# Mutating a helical minibinder against a DUF4298 domain protein

The target was a DUF4298 domain-containing protein from Actinomycetota, possibly a single domain of the full protein.

Target sequence: MEKAEVSAEIIERVSQMEAALVRLNDAINTVEGALDTYEQMWGDYHALDKYYSGKAWWEDLEADNQGLLPEDLPRGVLSEDAVYDVLGDAEALRQRLQELAHSAQETPDNSPR

Starting binder, 78 residues: NERIRELKAERRALGDIAQAIQDRIADLEARLAAVGPGSPEAEELEAEIKDLRAELDVYQDQFIDVRRALLDARPENR

Predicted complex (target, then binder):
């Protein structure tokens, strides 16, 4: 009883901890990949910000209105709000990441209980 | 919030004005192409197009200014 119970308890504990290790590694890898994407997205942010804040957007809209763009060219970027919305979403994401980092430092888990 | 709503309404109004001017220019350019260069009618069309493009620039600059104000008005942005 005692030796068989100890062996089963050890096996169960090792199995549970191995599963936790695998889940933690998978989660870390997923977040690291997303953070790499996040770092790269700011190049697109700056390109769109420059486009939206200047006259190039209007020049391209006029070309579209004159029928000069291929009919099947995706042109959501010429809509009234597409660039405004995605730039705002990027800034909201940045703030959300800042809040998550601060929350991990200032959560109740860091306070005496 | 009220500030962003007001700016979006202003952007829409300026955009509508600018689009109407672009449409008018496109119509005049089509008429100019049909008439051909060098006639008195062509010169009158060219002058009207020039004046409309100057007006369009003013409205497009105002539209761009409102877009920048919209980006700056977001609380998470600045």
């Amino acid at each position: 009883m005692e030796k068989a119970e100890v062996s089963a308890e050890i096996i169960e504990r090792v199995s549970q901890m191995e599963a936790a290790l695998v889940r933690l590694n998978d989660a870390i890898n997923t977040v690291e990949g997303a953070l790499d994407t996040y770092e790269q997205m700011w190049g697109d942010y700056h390109a769109l910000d420059k486009y939206y804040s200047g006259k190039a957007w209007w020049e391209d809209l006029e070309a579209d209105n004159q029928g000069l763009l291929p009919e099947d060219l995706p042109r959501g970027v010429l809509s009234e709000d597409a660039v405004y919305d995605v730039l705002g979403d990027a800034e909201a994401l940045r703030q959300r990441l800042q809040e998550l980092a601060h929350s991990a430092q200032e959560t109740p888990d860091n306070s005496p209980r | 919030n009220e500030r962003i709503r007001e700016l979006k309404a202003e952007r829409r109004a300026l955009g509508d004005i600018a689009q109407a001017i672009q449409d008018r220019i496109a119509d005049l350019e089509a008429r100019l192409a049909a008439v051909g260069p060098g006639s008195p009618e062509a010169e009158e069309l060219e002058a009207e197009i020039k004046d409309l493009r100057a007006e369009l620039d003013v409205y497009q600059d105002q539209f761009i200014d409102v877009r920048r104000a919209l980006l700056d008005a977001r609380p998470e942005n600045r």

The site was mostly helical. It included the target's aromatic Tyr45, Tyr52, Trp57, Trp58 and Tyr84, aliphatic Leu87, acidic Asp49, Glu62, Glu80 and Glu91, and basic Lys55.

All structures were computed, and effects on binding were inferred from those models rather than measured. Each mutant was made from, and compared with, the parent sequence, meaning the best design up to that point.

## 1. R12T + A18P

Binder Arg12 and Ala18 lay in helix 1. Neither had known contacts, because the starting design could not be placed reliably on the target. The mutations left predicted affinity about where it was, and both were dropped. The mutant's placement was also uncertain. Proline usually disrupts a helix, but a comparison between two poorly placed binders could easily miss that cost.

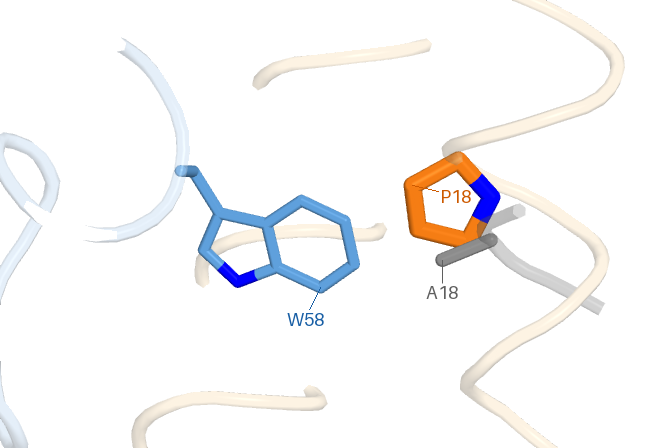
The A18P mutation beside target Trp58, with the old side chain in gray, the new one in orange and target residues in blue. Only one of the repeated predictions is pictured each time, with dashes for its possible hydrogen bonds; some don't hold up in repeat predictions, and the text doesn't count them.

## 2. Q19F + L71F

Phenylalanine replaced binder Gln19 in helix 1 and Leu71 in helix 2, neither with an assignable partner. Predicted affinity afterwards was essentially unchanged. The added aromatic rings did not settle the binder on the target, and the parent sequence stayed.

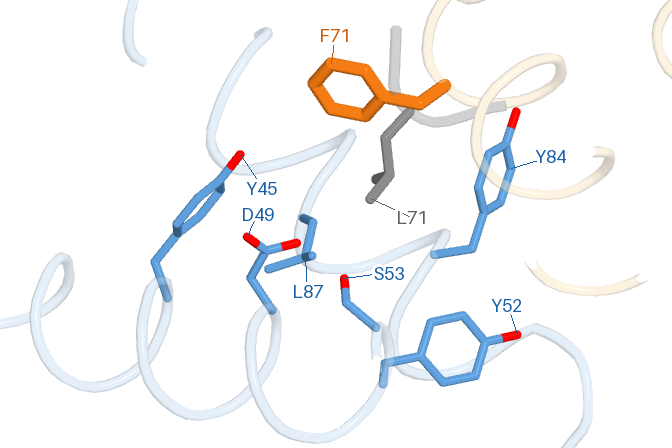
L71F with target Tyr45, Asp49, Tyr52, Ser53, Tyr84 and Leu87.

## 3. R53S + L70T

Binder Arg53 and Leu70, both in helix 2 and without established contacts, became small hydroxyl-bearing residues. Next to the parent sequence, this mutant was predicted to bind worse, and it was discarded. It had no dependable placement to explain why, although serine and threonine both favor helices less than the residues they replaced.

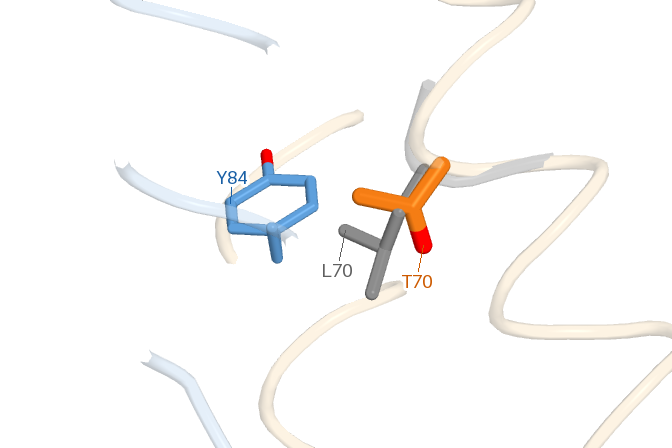
L70T with target Tyr84.

## 4. I64V

Binder Ile64 in helix 2, its partners undefined, was shortened by one carbon. The binder with I64V roughly matched the parent sequence in predicted affinity and was not kept. With the complex still unresolved, this said little about what the position needed.

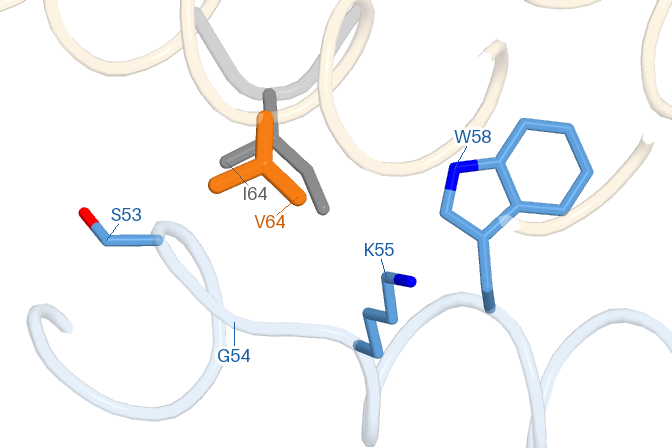
I64V with target Ser53, Gly54, Lys55 and Trp58.

## 5. R53N

Binder Arg53, still without a known partner, became a shorter, neutral asparagine. Computed affinity stood about level with that of the parent sequence, which was retained. No clear binding mode emerged. Losing this positive charge was therefore probably not enough to account for the decline in mutant 3.

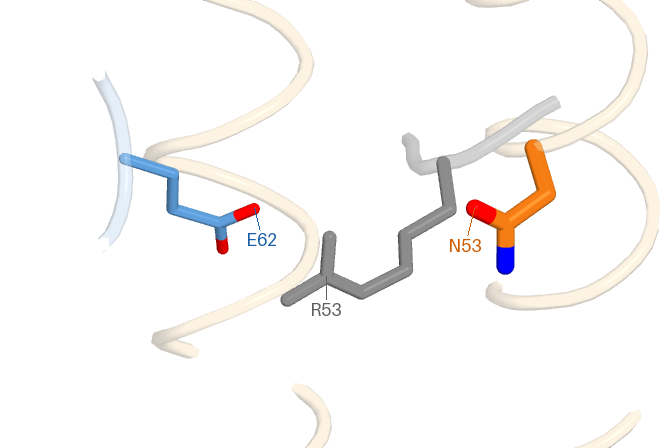
R53N with target Glu62.

## 6. D61W + F63I

Two changes were made to binder helix 2: Asp61 became tryptophan and Phe63 became isoleucine. Neither original residue had reliable contacts. The predicted outcome for binding was no appreciable change. The binder's position remained ambiguous, and neither mutation was carried forward.

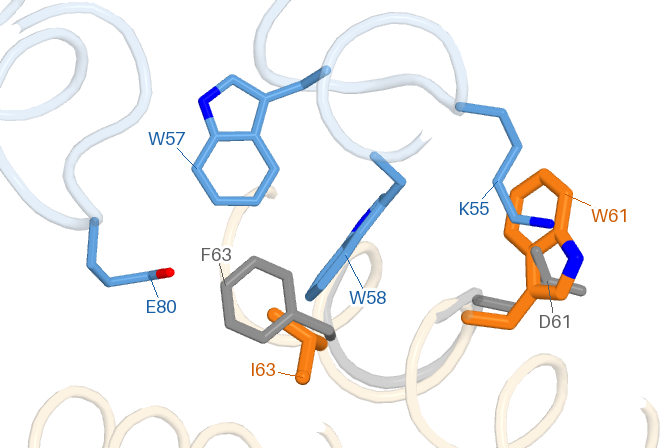
F63I and D61W with target Lys55, Trp57, Trp58 and Glu80.

## 7. P75R + R78E

Binder Pro75 sat at the end of helix 2 and Arg78 in the terminal loop, with no contacts yet defined. The mutations boosted predicted affinity, and the mutant became the parent sequence.

For the first time, the binder took a credible position on the target. Arg75 formed a salt bridge with target Glu91, despite lying near the like-charged target Arg94, and Glu78 rested against target Ala92. Removing proline may have steadied the helix end while supplying a charge suited to Glu91, but the two mutations were not separated.

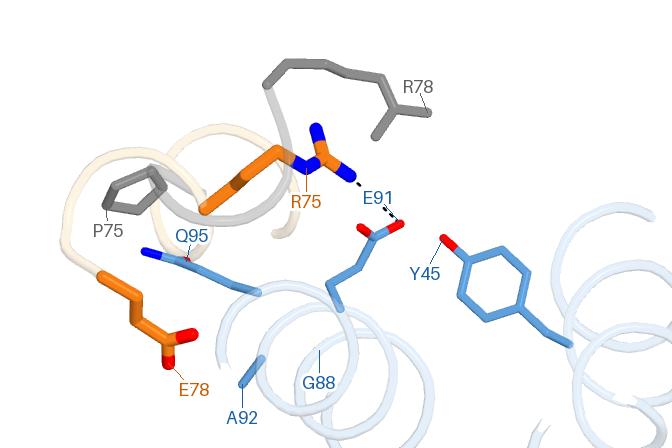
P75R and R78E with target Tyr45, Gly88, Glu91, Ala92 and Gln95.

## 8. Q22R + D61Y

Binder Gln22 in helix 1 lay against target Trp58 and Glu62, while binder Asp61 in helix 2 made a salt bridge with target Lys55. Modelled affinity after the mutations was reduced, and the parent sequence stayed.

The binder lost its defined placement. Tyrosine could not preserve the charge pair with Lys55, and arginine may have fitted poorly beside Trp58. Either could have been responsible.

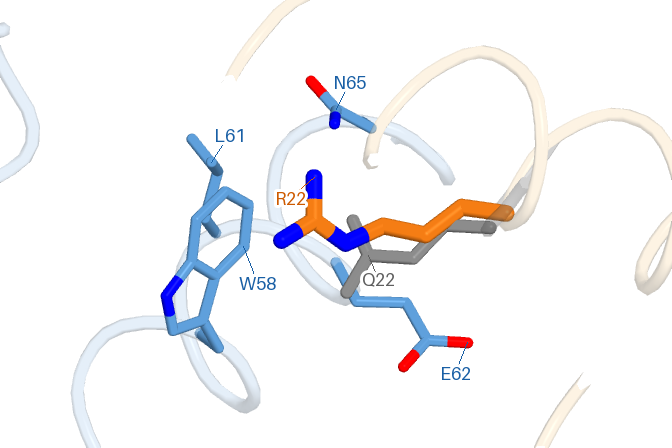
Q22R, with the mutant overlaid on the earlier design's pose, beside target Trp58, Leu61, Glu62 and Asn65.

## 9. A26K + R74M

Binder Ala26 in helix 1 had no consistent target contact. Binder Arg74 in helix 2 lay against target Gly88 and Asp89, formed a salt bridge with Asp89 and hydrogen-bonded to the backbone of target Asp85. Next to the parent sequence, the mutant was predicted to bind better, and both mutations were kept.

Lys26 only grazed target Asn65, whereas Met74 settled among target Tyr84, Leu87, Gly88 and Glu91. Binder Leu71 gave up Tyr84 and Leu87. Binder Arg11 gained a hydrogen bond to target Tyr52, Arg68 reached target Ser53, and Arg75 added a salt bridge to target Asp49. A flexible, nonpolar methionine plausibly suited the Tyr84 and Leu87 surface, although a contribution from Lys26 could not be excluded.

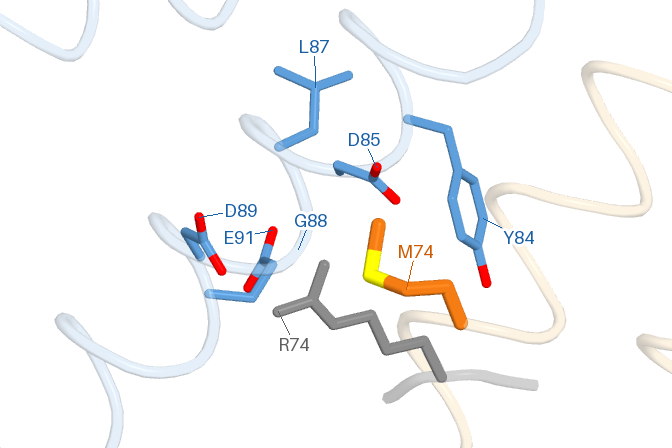
R74M with target Tyr84, Asp85, Leu87, Gly88, Asp89 and Glu91.

## 10. L71K + M74Q

Binder Leu71 touched target Tyr52, and its helix 2 neighbor Met74 covered target Tyr84, Leu87, Gly88 and Glu91. In the predictions, the binder with both mutations fell far short of the parent sequence and was rejected.

It could no longer be placed with any certainty. Introducing charged and polar groups together probably removed a hydrophobic anchor, though the share of each was unknown.

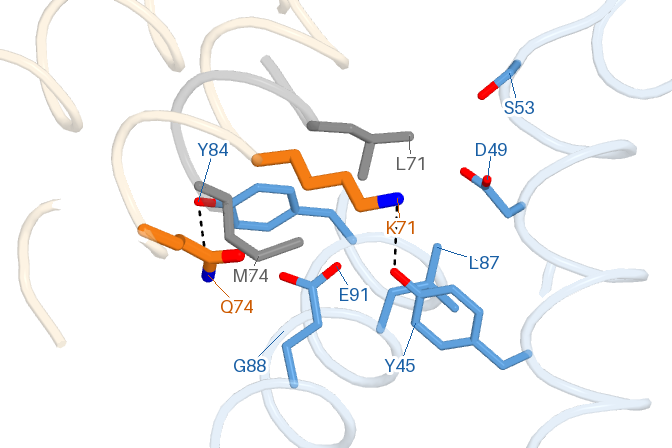
M74Q and L71K with target Tyr45, Asp49, Ser53, Tyr84, Leu87, Gly88 and Glu91.

## 11. R11E

Binder Arg11 in helix 1 hydrogen-bonded to target Tyr52, lay against target Glu80 and formed salt bridges with Glu80 and Asp81. Predicted affinity after R11E stood far above that of the parent sequence, and the mutation was adopted.

Glu11 lost those interactions and sat close to the like-charged Glu80, so its own contacts did not explain the gain. Binder Arg67, however, acquired a hydrogen bond to Tyr52. One possibility was that Arg11 had crowded Arg67 or repelled it, and that removing it let helix 2 seat better.

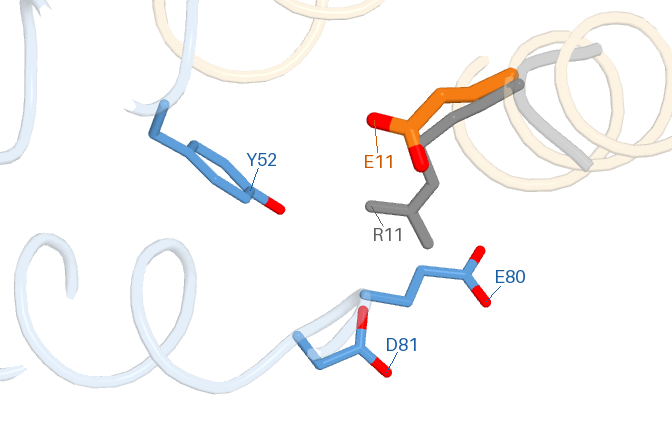
R11E with target Tyr52, Glu80 and Asp81.

## 12. Q22I + L56K

Binder Gln22, which by now touched only target Glu62, became isoleucine. Binder Leu56 in helix 2, with no persistent contact, became lysine. The predicted outcome for binding was an improvement, and both mutations entered the parent sequence.

Ile22 contacted target Trp58 as well as Glu62. Lys56 formed a salt bridge with Glu62, taking over from binder Arg53, while binder Arg67 lost its recently gained hydrogen bond to target Tyr52. A nonpolar side chain against tryptophan and a positive charge beside glutamate were both plausible sources of the gain.

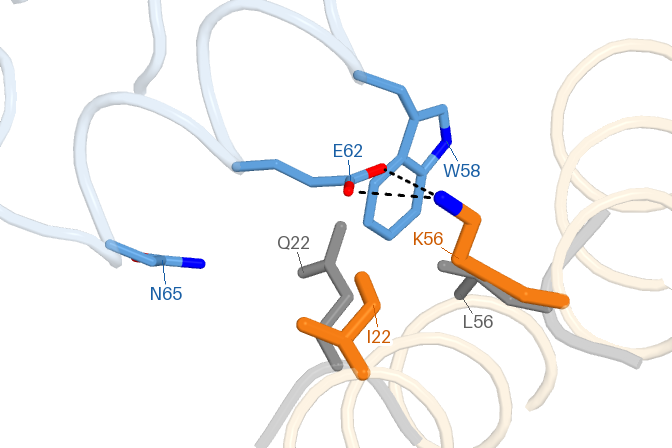
Q22I and L56K with target Trp58, Glu62 and Asn65.

## 13. L71R + E78W

Binder Leu71 rested on target Tyr52, and binder Glu78 in the terminal loop touched target Glu91. The mutations severely compromised predicted affinity and were discarded.

Arg71 hydrogen-bonded to target Tyr45, formed salt bridges with target Asp49 and Glu91, and touched target Leu87. Trp78 lay against target Glu91 and Arg94. Despite these and other new contacts, position 71 left Tyr52, binder Met74 lost Leu87, Lys8 lost target Tyr84, and Asp61 lost target Lys55. The new charge pairs apparently did not compensate for the disturbed packing, though Trp78 may also have been costly.

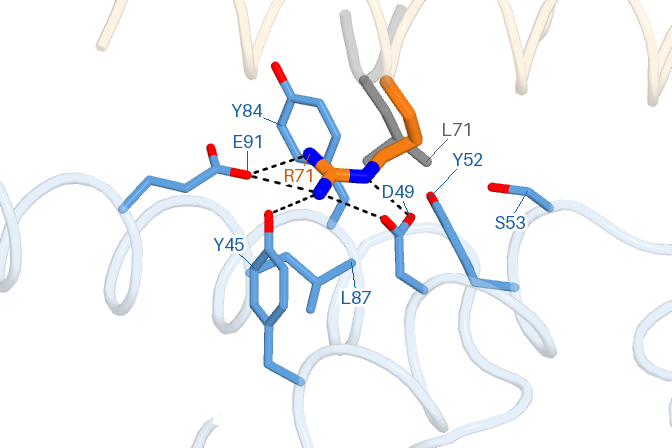
L71R with target Tyr45, Asp49, Tyr52, Ser53, Tyr84, Leu87 and Glu91.

## 14. E11R + E29L

Binder Glu11 sat near the like-charged target Glu80, and Glu29, farther along helix 1, made no steady contact. Computed affinity after the mutations was greatly reduced, so the parent sequence stayed.

Arg11 recovered its hydrogen bond to target Tyr52 and its salt bridges with target Glu80 and Asp81, while binder Arg67 lost touch with target Ser53. Leu29 found no partner. Together with mutant 11, this pointed to Arg11 as the likely liability, again with an effect on Arg67.

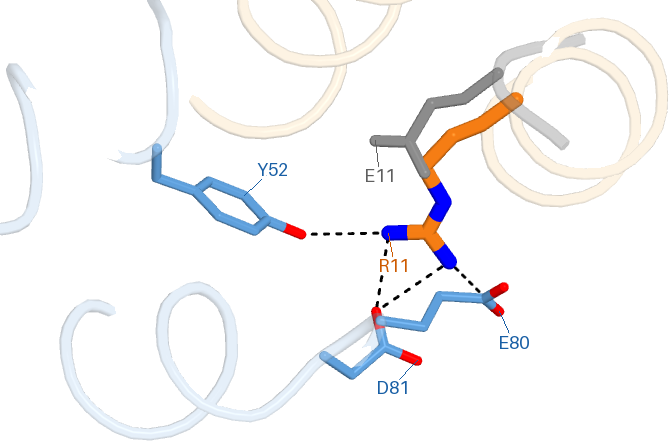
E11R with target Tyr52, Glu80 and Asp81.

## 15. R67V + L71Y

Binder Arg67 in helix 2 hydrogen-bonded to the backbone of target Tyr52 and lay along target Tyr52, Ser53 and Trp57. Binder Leu71 also touched Tyr52. Next to the parent sequence, the mutant was predicted to bind far worse, and it was dropped.

Val67 kept Tyr52 and Ser53 but lost the hydrogen bond and Trp57. Tyr71 contacted target Tyr52, Tyr84 and Leu87 and hydrogen-bonded to the Tyr84 backbone, while binder Met74 lost Leu87 and Gly88. Polar contacts gained by helix 1 did not rescue the mutant. Valine was probably too short, and the tyrosine ring may have displaced Met74.

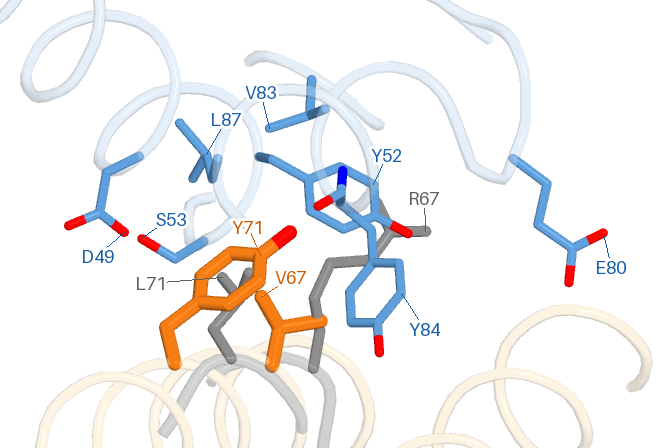
L71Y and R67V with target Asp49, Tyr52, Ser53, Glu80, Val83, Tyr84 and Leu87.

## 16. Q60V + R67V

Binder Gln60 in helix 2 touched target Trp58 and hydrogen-bonded to target Glu62. Binder Arg67 spanned target Tyr52, Ser53 and Trp57, with its hydrogen bond to the Tyr52 backbone. The binder with both valines was predicted to underperform the parent sequence by a wide margin and was not kept.

Both hydrogen bonds disappeared, as did the contact of position 67 with Trp57. Val60 still touched Trp58. Binder Leu71 lost Tyr52, although Glu11 gained a hydrogen bond to it. A second large decline with R67V suggested that arginine's reach and hydrogen bonding mattered, but that mutation was never tested alone.

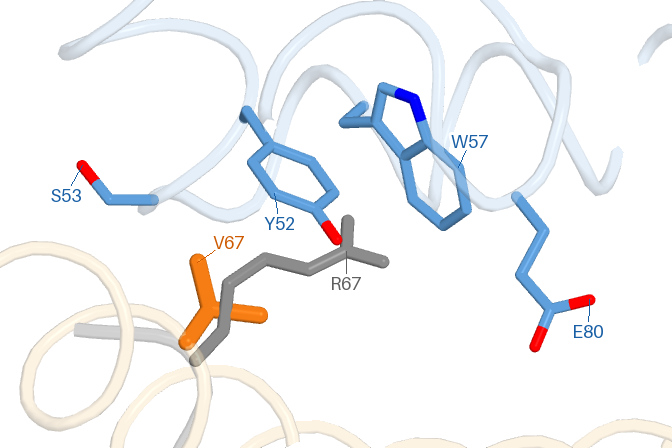
R67V with target Tyr52, Ser53, Trp57 and Glu80.

## Final design

The best design was mutant 12, carrying R11E + Q22I + A26K + L56K + R74M + P75R + R78E. It was predicted to bind far better than the starting binder, through a confidently modelled interface.

Final sequence: NERIRELKAEERALGDIAQAIIDRIKDLEARLAAVGPGSPEAEELEAEIKDLRAEKDVYQDQFIDVRRALLDAMRENE

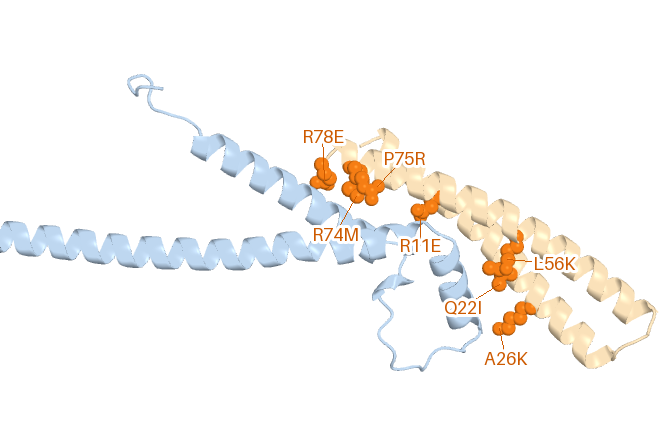
The whole final complex, with the target in pale blue, the binder in pale orange and side chains that differ from the start as orange spheres.

## What the predictions favored

The predictions favored a binder whose second helix covered the target's aromatic surface with nonpolar side chains of moderate size. Binder Leu71 lay on target Tyr52, and Met74 on the patch around target Tyr84 and Leu87. Around target Trp58, the preferred design used binder Ile22 alongside Ala18, Gln60 and Phe63.

Polar anchors flanked this packing. The models favored a long hydrogen-bond donor at binder position 67 for the target Tyr52 backbone, and arginine at 75 for target Tyr45, Asp49 and Glu91. Binder Lys56 and Gln60 met target Glu62, and binder Asp61 paired with target Lys55. Most of these preferences rested on paired mutations or on contacts alone.

The clearest single preference was glutamate over arginine at binder position 11, despite the acidic target residues nearby. The predictions also disfavored combinations that shortened Arg67, put a charged or bulky polar residue at 71, or made 74 polar. Extra salt bridges were no guarantee of better predicted binding, particularly when they came at the expense of the contacts made by Arg67, Leu71 and Met74.